# Recognition of a DUF1722 protein by a nanobody

A tyrosine on a helix near the C-terminus marked the site on the target, a DUF1722 domain-containing protein from Lactobacillales. The starting nanobody's CDR1 and CDR3 loops met over its ring, while CDR2 and the framework covered the neighbouring surface.

Target sequence: MSQWQQDWAYQKYWVMAHSQQHYNAIRQLARHNDWSATKQERYQQLLAEAEQITPTKATLTTAYQHVWGYFKKQCTLAEKQRYLNLLTNLTPAHDQLGPFLWQLTVKYEVAYLLASRLLRTFDQHENQR

Starting nanobody: DVQLVESGGGLVQPGGSLRLSCAASGFTYPIFSMGWFRQAPGKEREFIGGIILVGGRTYYAVSVKGRFTISRDNSKNTLYLQMNSLRPEDTAVYYCAAVVLLDDDVDSYQQYWGQGTLVTVSS

Predicted complex (target, then binder):
Amino acid sequence: MSQWQQDWAYQKYWVMAHSQQHYNAIRQLARHNDWSATKQERYQQLLAEAEQITPTKATLTTAYQHVWGYFKKQCTLAEKQRYLNLLTNLTPAHDQLGPFLWQLTVKYEVAYLLASRLLRTFDQHENQR
Amino acid sequence: DVQLVESGGGLVQPGGSLRLSCAASGFTYPIFSMGWFRQAPGKEREFIGGIILVGGRTYYAVSVKGRFTISRDNSKNTLYLQMNSLRPEDTAVYYCAAVVLLDDDVDSYQQYWGQGTLVTVSS
Repeated sequence: MSQWQQDWAYQKYWVMAHSQQHYNAIRQLARHNDWSATKQERYQQLLAEAEQITPTKATLTTAYQHVWGYFKKQCTLAEKQRYLNLLTNLTPAHDQLGPFLWQLTVKYEVAYLLASRLLRTFDQHENQR
Repeated sequence: DVQLVESGGGLVQPGGSLRLSCAASGFTYPIFSMGWFRQAPGKEREFIGGIILVGGRTYYAVSVKGRFTISRDNSKNTLYLQMNSLRPEDTAVYYCAAVVLLDDDVDSYQQYWGQGTLVTVSS
């Protein structure tokens, strides 16, 4: 995995939570395994644009549904019930689902998500650095 | 053969310091992140902290923040855990973990574990 692929793995759910359009544009850019200096510049531009976009209920829902997929096989019935309830009540101003998914990430020791930009934002003790 | 090998564990007095190493070898995919976990006797394993290899961002569990430091050397094949101001509750087997991603457009990843190194904090 090259340097841009490792950065994209870190960024992708964060970008998805902010803009489906930018997420899709980066995915399209990555197709054909032909990364170039031009693509690297475009990638950085798309990331910078996504930084300026405020999440919506729709983009948060999409990102959190993807994250939930990491827990579907091992979650308890109570955790699934809480996920569904928090998803139903999700807004950008009242996001209790992100912190819950972080708790599951810690509980189930999913090291990829422990390192993911989006999930790191919900680590109340570490994620401001 | 993929291997993560921890070393540097041992007996140390309260207030002391210890540095653990994790040597990674045999990976056919680039490592995305590495981290440290620990398991005290009779307890569930807990996350301590980690590093994302690109950019070198580190992150820590609250229980060790300010006392433990994670780093890699210039070789990028060895992860370190510097543990300072050690307490008896830090007694545990310490595990190194590494994550590789198999496809950057899907949720496919592999997480590898070392066999652990014992740290005992006792007077």

All structures and binding effects described here were computed, not measured. Each mutant was compared with the parent, the best design up to that point.

## 1. F32I

The CDR1 mutant F32I was predicted to bind far more weakly. The phenylalanine had rested among target Q6, A9, Y10, Y112 and A115, spanning two helices. The mutant could not be placed reliably, so its contacts were unknown, but a shorter, branched side chain probably could not fill that space.

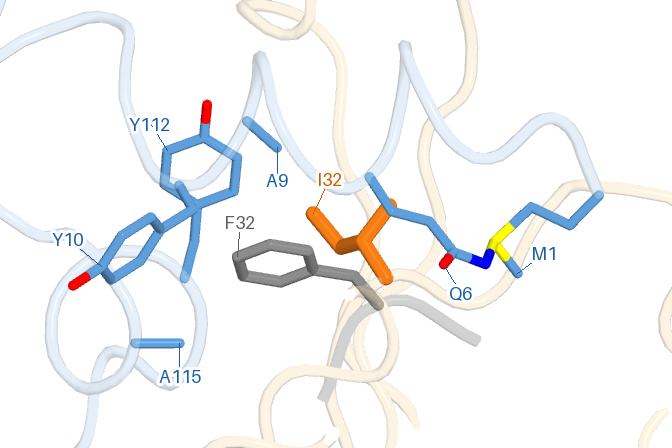
F32I near target Q6, A9, Y10, Y112 and A115, with the old side chain gray, the new one orange and target residues blue. Dashes in these pictures mark polar contacts in a single prediction; only those that persist from model to model count as bonds in the text.

## 2. V54I

In CDR2, V54I left predicted affinity about the same and was not kept. Valine and isoleucine both lay against target Q3 and Q6, so the extra carbon found no new partner.

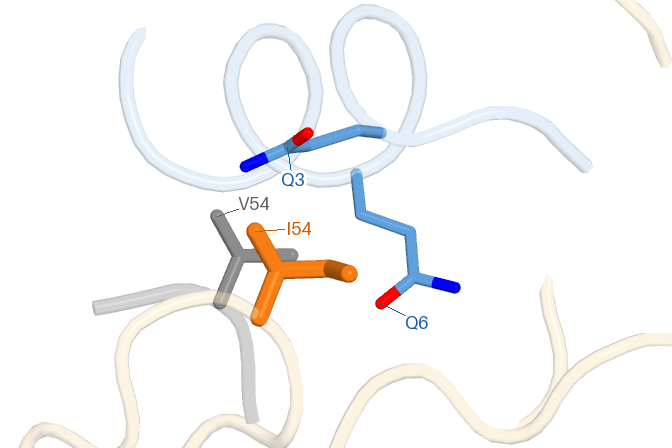
V54I beside target Q3 and Q6.

## 3. I31H

The modelled interaction got weaker with I31H in CDR1. Isoleucine had only grazed target Q6, and histidine only grazed Q5. Elsewhere, binder Y59 lost its contact with target L114, suggesting an indirect cost from a shift in the nanobody's position.

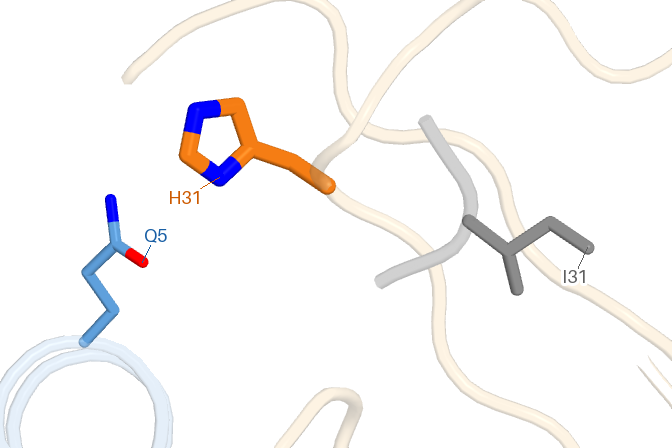
I31H near target Q5, with the parent superposed on the mutant's pose.

## 4. D104A

D104A, in CDR3, was expected to enhance affinity, and this mutant became the parent. The aspartate had hovered near target W4, Q5, W8 and K12, whereas alanine settled against Q5. Removing a carboxylate that lacked a firm partner may have lowered the cost of shedding water.

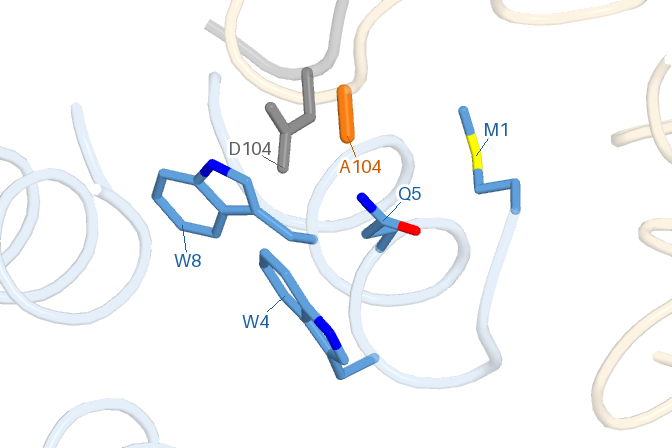
D104A with target W4, Q5 and W8.

## 5. Y59D

Predicted affinity fell sharply with Y59D. The CDR2 tyrosine had covered target L114, A115 and R120, and no dependable arrangement emerged for the mutant complex. Although aspartate can pair with arginine, it presumably could not replace a broad ring on this largely nonpolar patch.

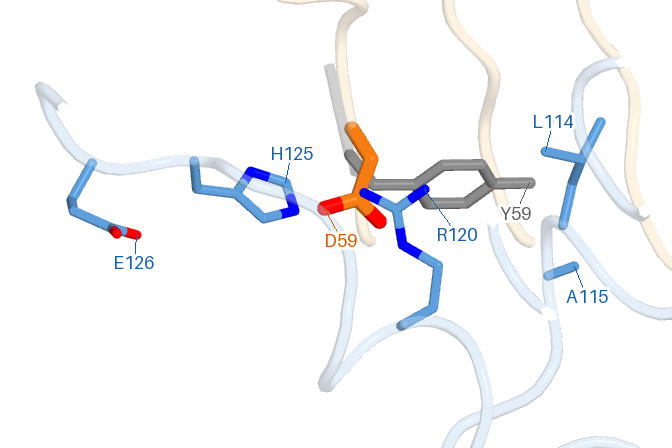
Y59D near target L114, A115 and R120.

## 6. D103M

The CDR3 mutant D103M was predicted to bind about as tightly as the parent and was set aside. Aspartate had brushed target M1, and methionine brushed Q5. Changes elsewhere may have cancelled out: binder I31 gained a backbone hydrogen bond to target Q6, while binder D105 lost its salt bridge to target R27.

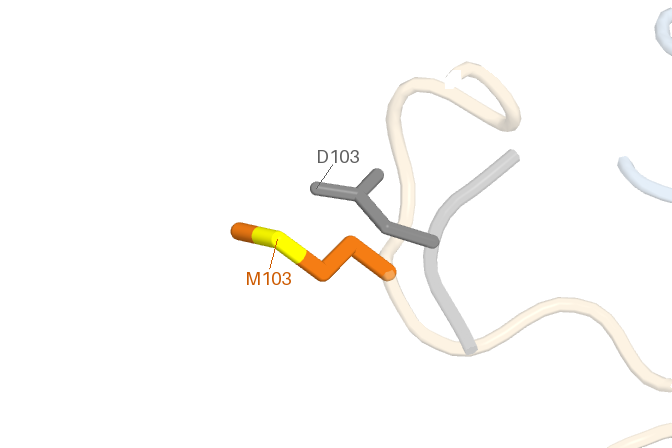
D103M, with no target residue close enough to be drawn.

## 7. D105T

With D105T the modelled interaction got stronger, and the mutation joined D104A in the parent. This CDR3 position gave up its salt bridge to target R27 for a backbone hydrogen bond to W8 and packing against A30 and R31. Binder I31 also gained a backbone hydrogen bond to target Q6. The closer fit apparently outweighed the ion pair, which often contributes little when exposed to water.

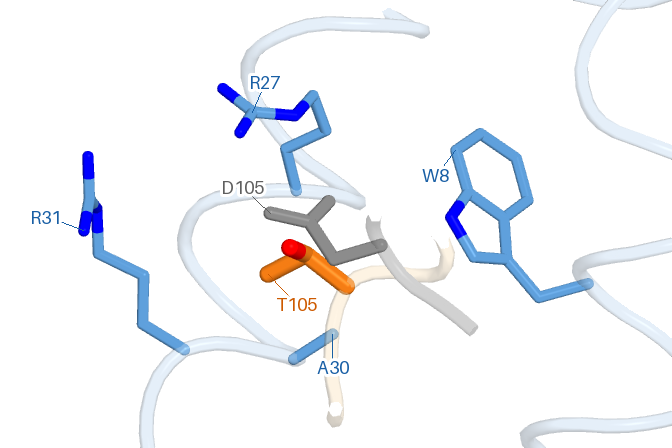
D105T among target W8, R27, A30 and R31.

## 8. S33N

S33N in CDR1 made no appreciable difference to predicted affinity, so serine stayed. It had scarcely reached target A111 and A115, whereas asparagine hydrogen-bonded to the A111 backbone and leaned on A115. Binder Y59 lost contact with target L114, perhaps offsetting the gain.

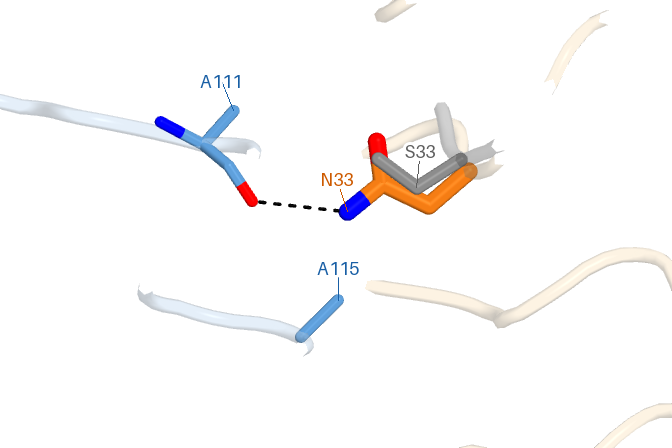
S33N beside target A111 and A115.

## 9. Y59V

Y59V was expected to reduce affinity greatly. Valine retained the tyrosine's contact with target R120 but reached neither L114 nor A115. Together with Y59D, this suggested that the position needed the ring's size and reach, and that nonpolar character alone was insufficient.

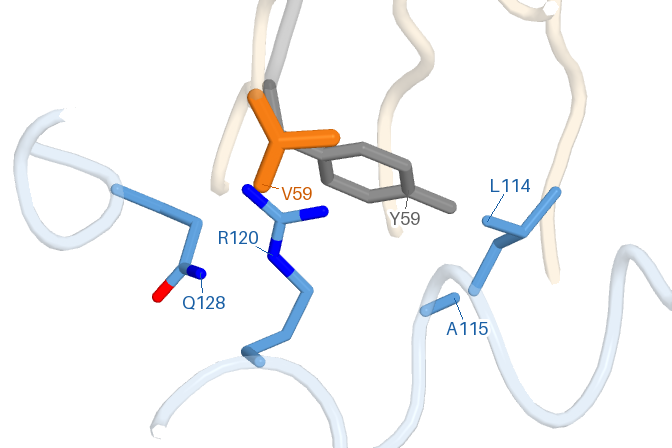
Y59V with target L114, A115 and R120.

## 10. F32M

The modelled interaction became much weaker with F32M. Methionine still touched target A9, Y10, Y112 and A115, losing only Q6, a small change for so large an effect. As with isoleucine, the likely deficit was the flat, rigid aromatic surface that had fitted between the helices.

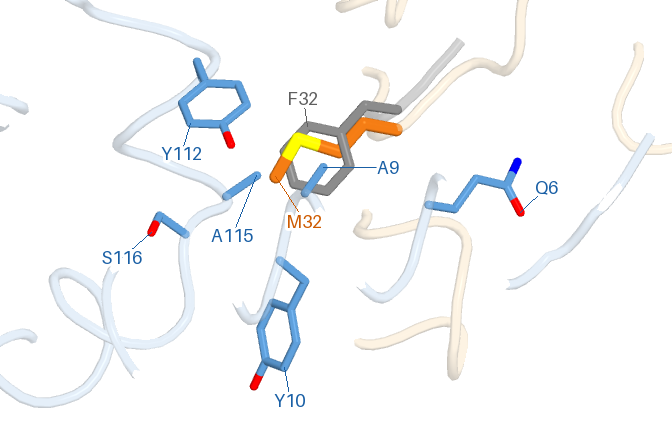
F32M among target Q6, A9, Y10, Y112 and A115.

## 11. Y109N

The CDR3 mutant Y109N was predicted to bind more tightly and became the parent. The binder's tyrosine had packed against target Y70 and Y112. Asparagine kept the Y112 contact and formed a hydrogen bond to Y70, so a compact amide seemed to suit these tyrosines better than another bulky ring.

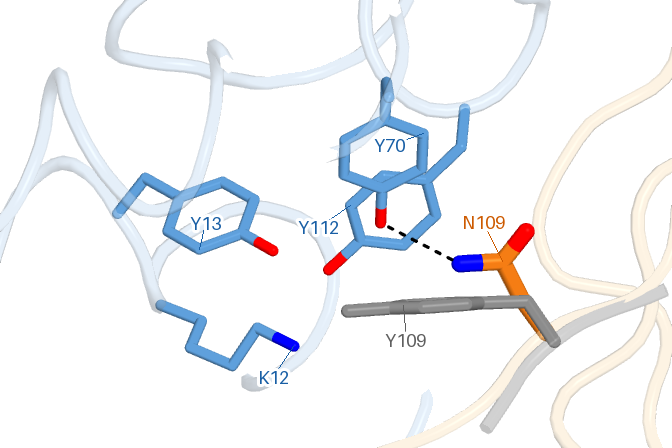
Y109N near target K12, Y13, Y70 and Y112.

## 12. S33I

S33I was expected to reduce affinity. Isoleucine pressed against target A111 and A115, which serine had hardly touched, but binder V62 lost target H125 and binder L101 lost target Q6. Since asparagine had been tolerated, branching next to the backbone may have been what disturbed the wider fit.

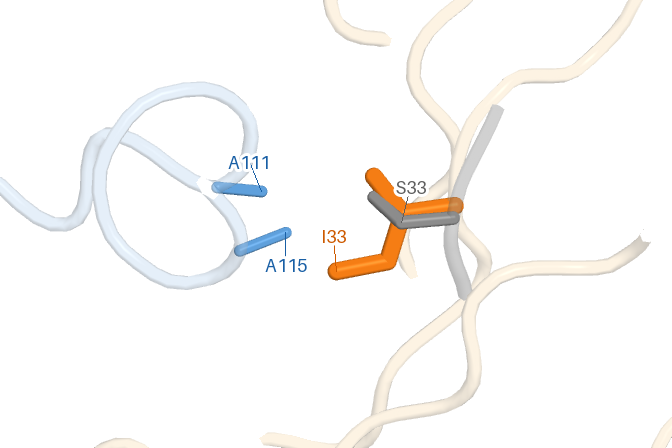
S33I beside target A111 and A115.

## 13. L101D

Far weaker binding was predicted for L101D in CDR3. Leucine had lain along target Q5, Q6 and A9, whereas aspartate contacted and hydrogen-bonded to Y112. The loop's other contacts shifted too, with binder T105 losing target W8 and R31. New hydrogen bonds probably could not repay the lost packing and the cost of partly burying a charge.

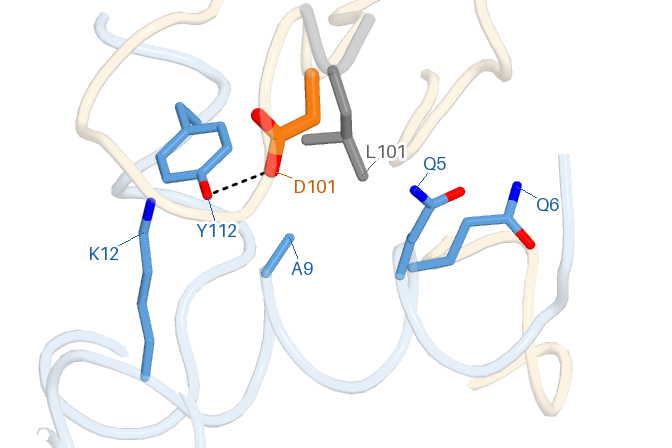
L101D with target Q5, Q6, A9 and Y112.

## 14. V106Y

V106Y weakened the modelled interaction. This CDR3 valine had nestled against target Q5, W8 and A9 and made a backbone hydrogen bond to K12. Tyrosine merely skimmed K12 and R27, and binder T105 lost its hold on target W8 and R31. The ring was probably too large for the valine's niche.

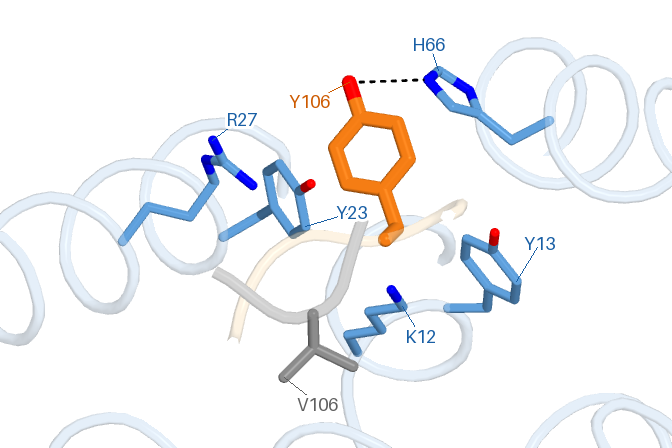
V106Y near target K12, Y13, Y23 and R27, with the parent superposed on the mutant's pose.

## 15. V54S

Predicted affinity was essentially unchanged by V54S, which was not adopted. Valine had touched target Q6 and D7 in this parent, and serine kept only Q6. With isoleucine also neutral, this side chain appeared to contribute little.

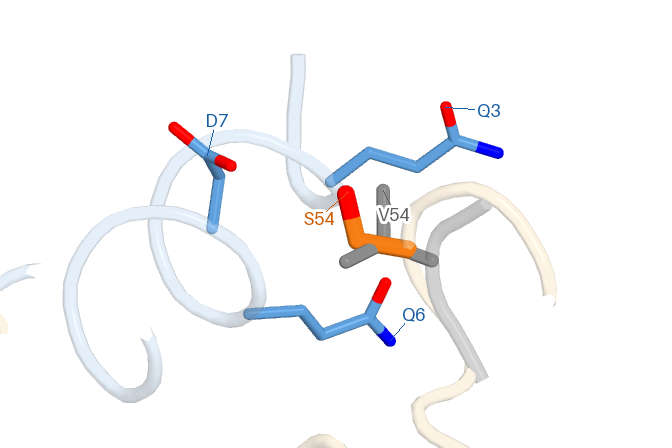
V54S beside target Q3, Q6 and D7.

## 16. P30L

The CDR1 mutation P30L left the modelled interaction about as strong as before, and proline stayed. Leucine packed against target Q5, which proline had only grazed, and binder Y29 gained a hydrogen bond to the same residue. Binder T105 meanwhile lost target W8 and A30, possibly balancing those gains.

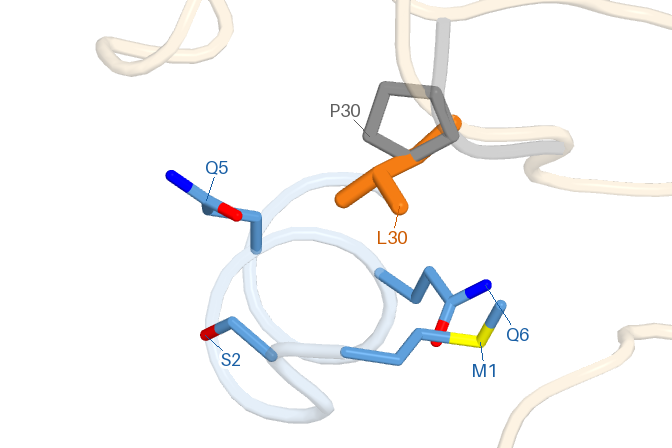
P30L near target M1, S2, Q5 and Q6.

## What the predictions favored

The best design was D104A/D105T/Y109N, predicted to bind far more tightly than the starting nanobody through a confidently modelled interface.

Final nanobody: DVQLVESGGGLVQPGGSLRLSCAASGFTYPIFSMGWFRQAPGKEREFIGGIILVGGRTYYAVSVKGRFTISRDNSKNTLYLQMNSLRPEDTAVYYCAAVVLLDATVDSNQQYWGQGTLVTVSS

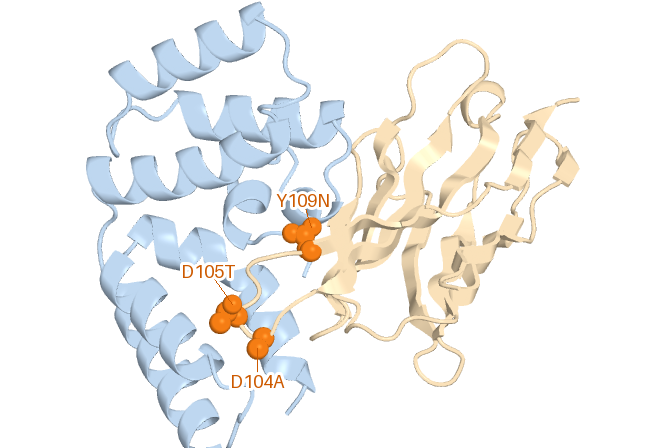
The final complex, with the target pale blue, the nanobody pale orange and the D104A/D105T/Y109N side chains as orange spheres.

The predictions favored an aromatic and aliphatic core on the binder: F32 between the target helices bearing Y10 and Y112, Y59 across target L114, A115 and R120, and L101 and a compact V106 against the target's first helix. Around that core, CDR3 did best with small, uncharged residues: alanine at 104, threonine at 105 against target A30 and R31, and asparagine at 109 to hydrogen-bond with target Y70. Binder positions 30, 54 and 103 tolerated the substitutions tried.

The binder changes to avoid were removing the rings at 32 or 59, placing aspartate at 101, putting a large ring at 106, and introducing isoleucine at 33 or histidine at 31. An added contact did not by itself raise predicted affinity, and had to be weighed against what the rest of the interface gave up.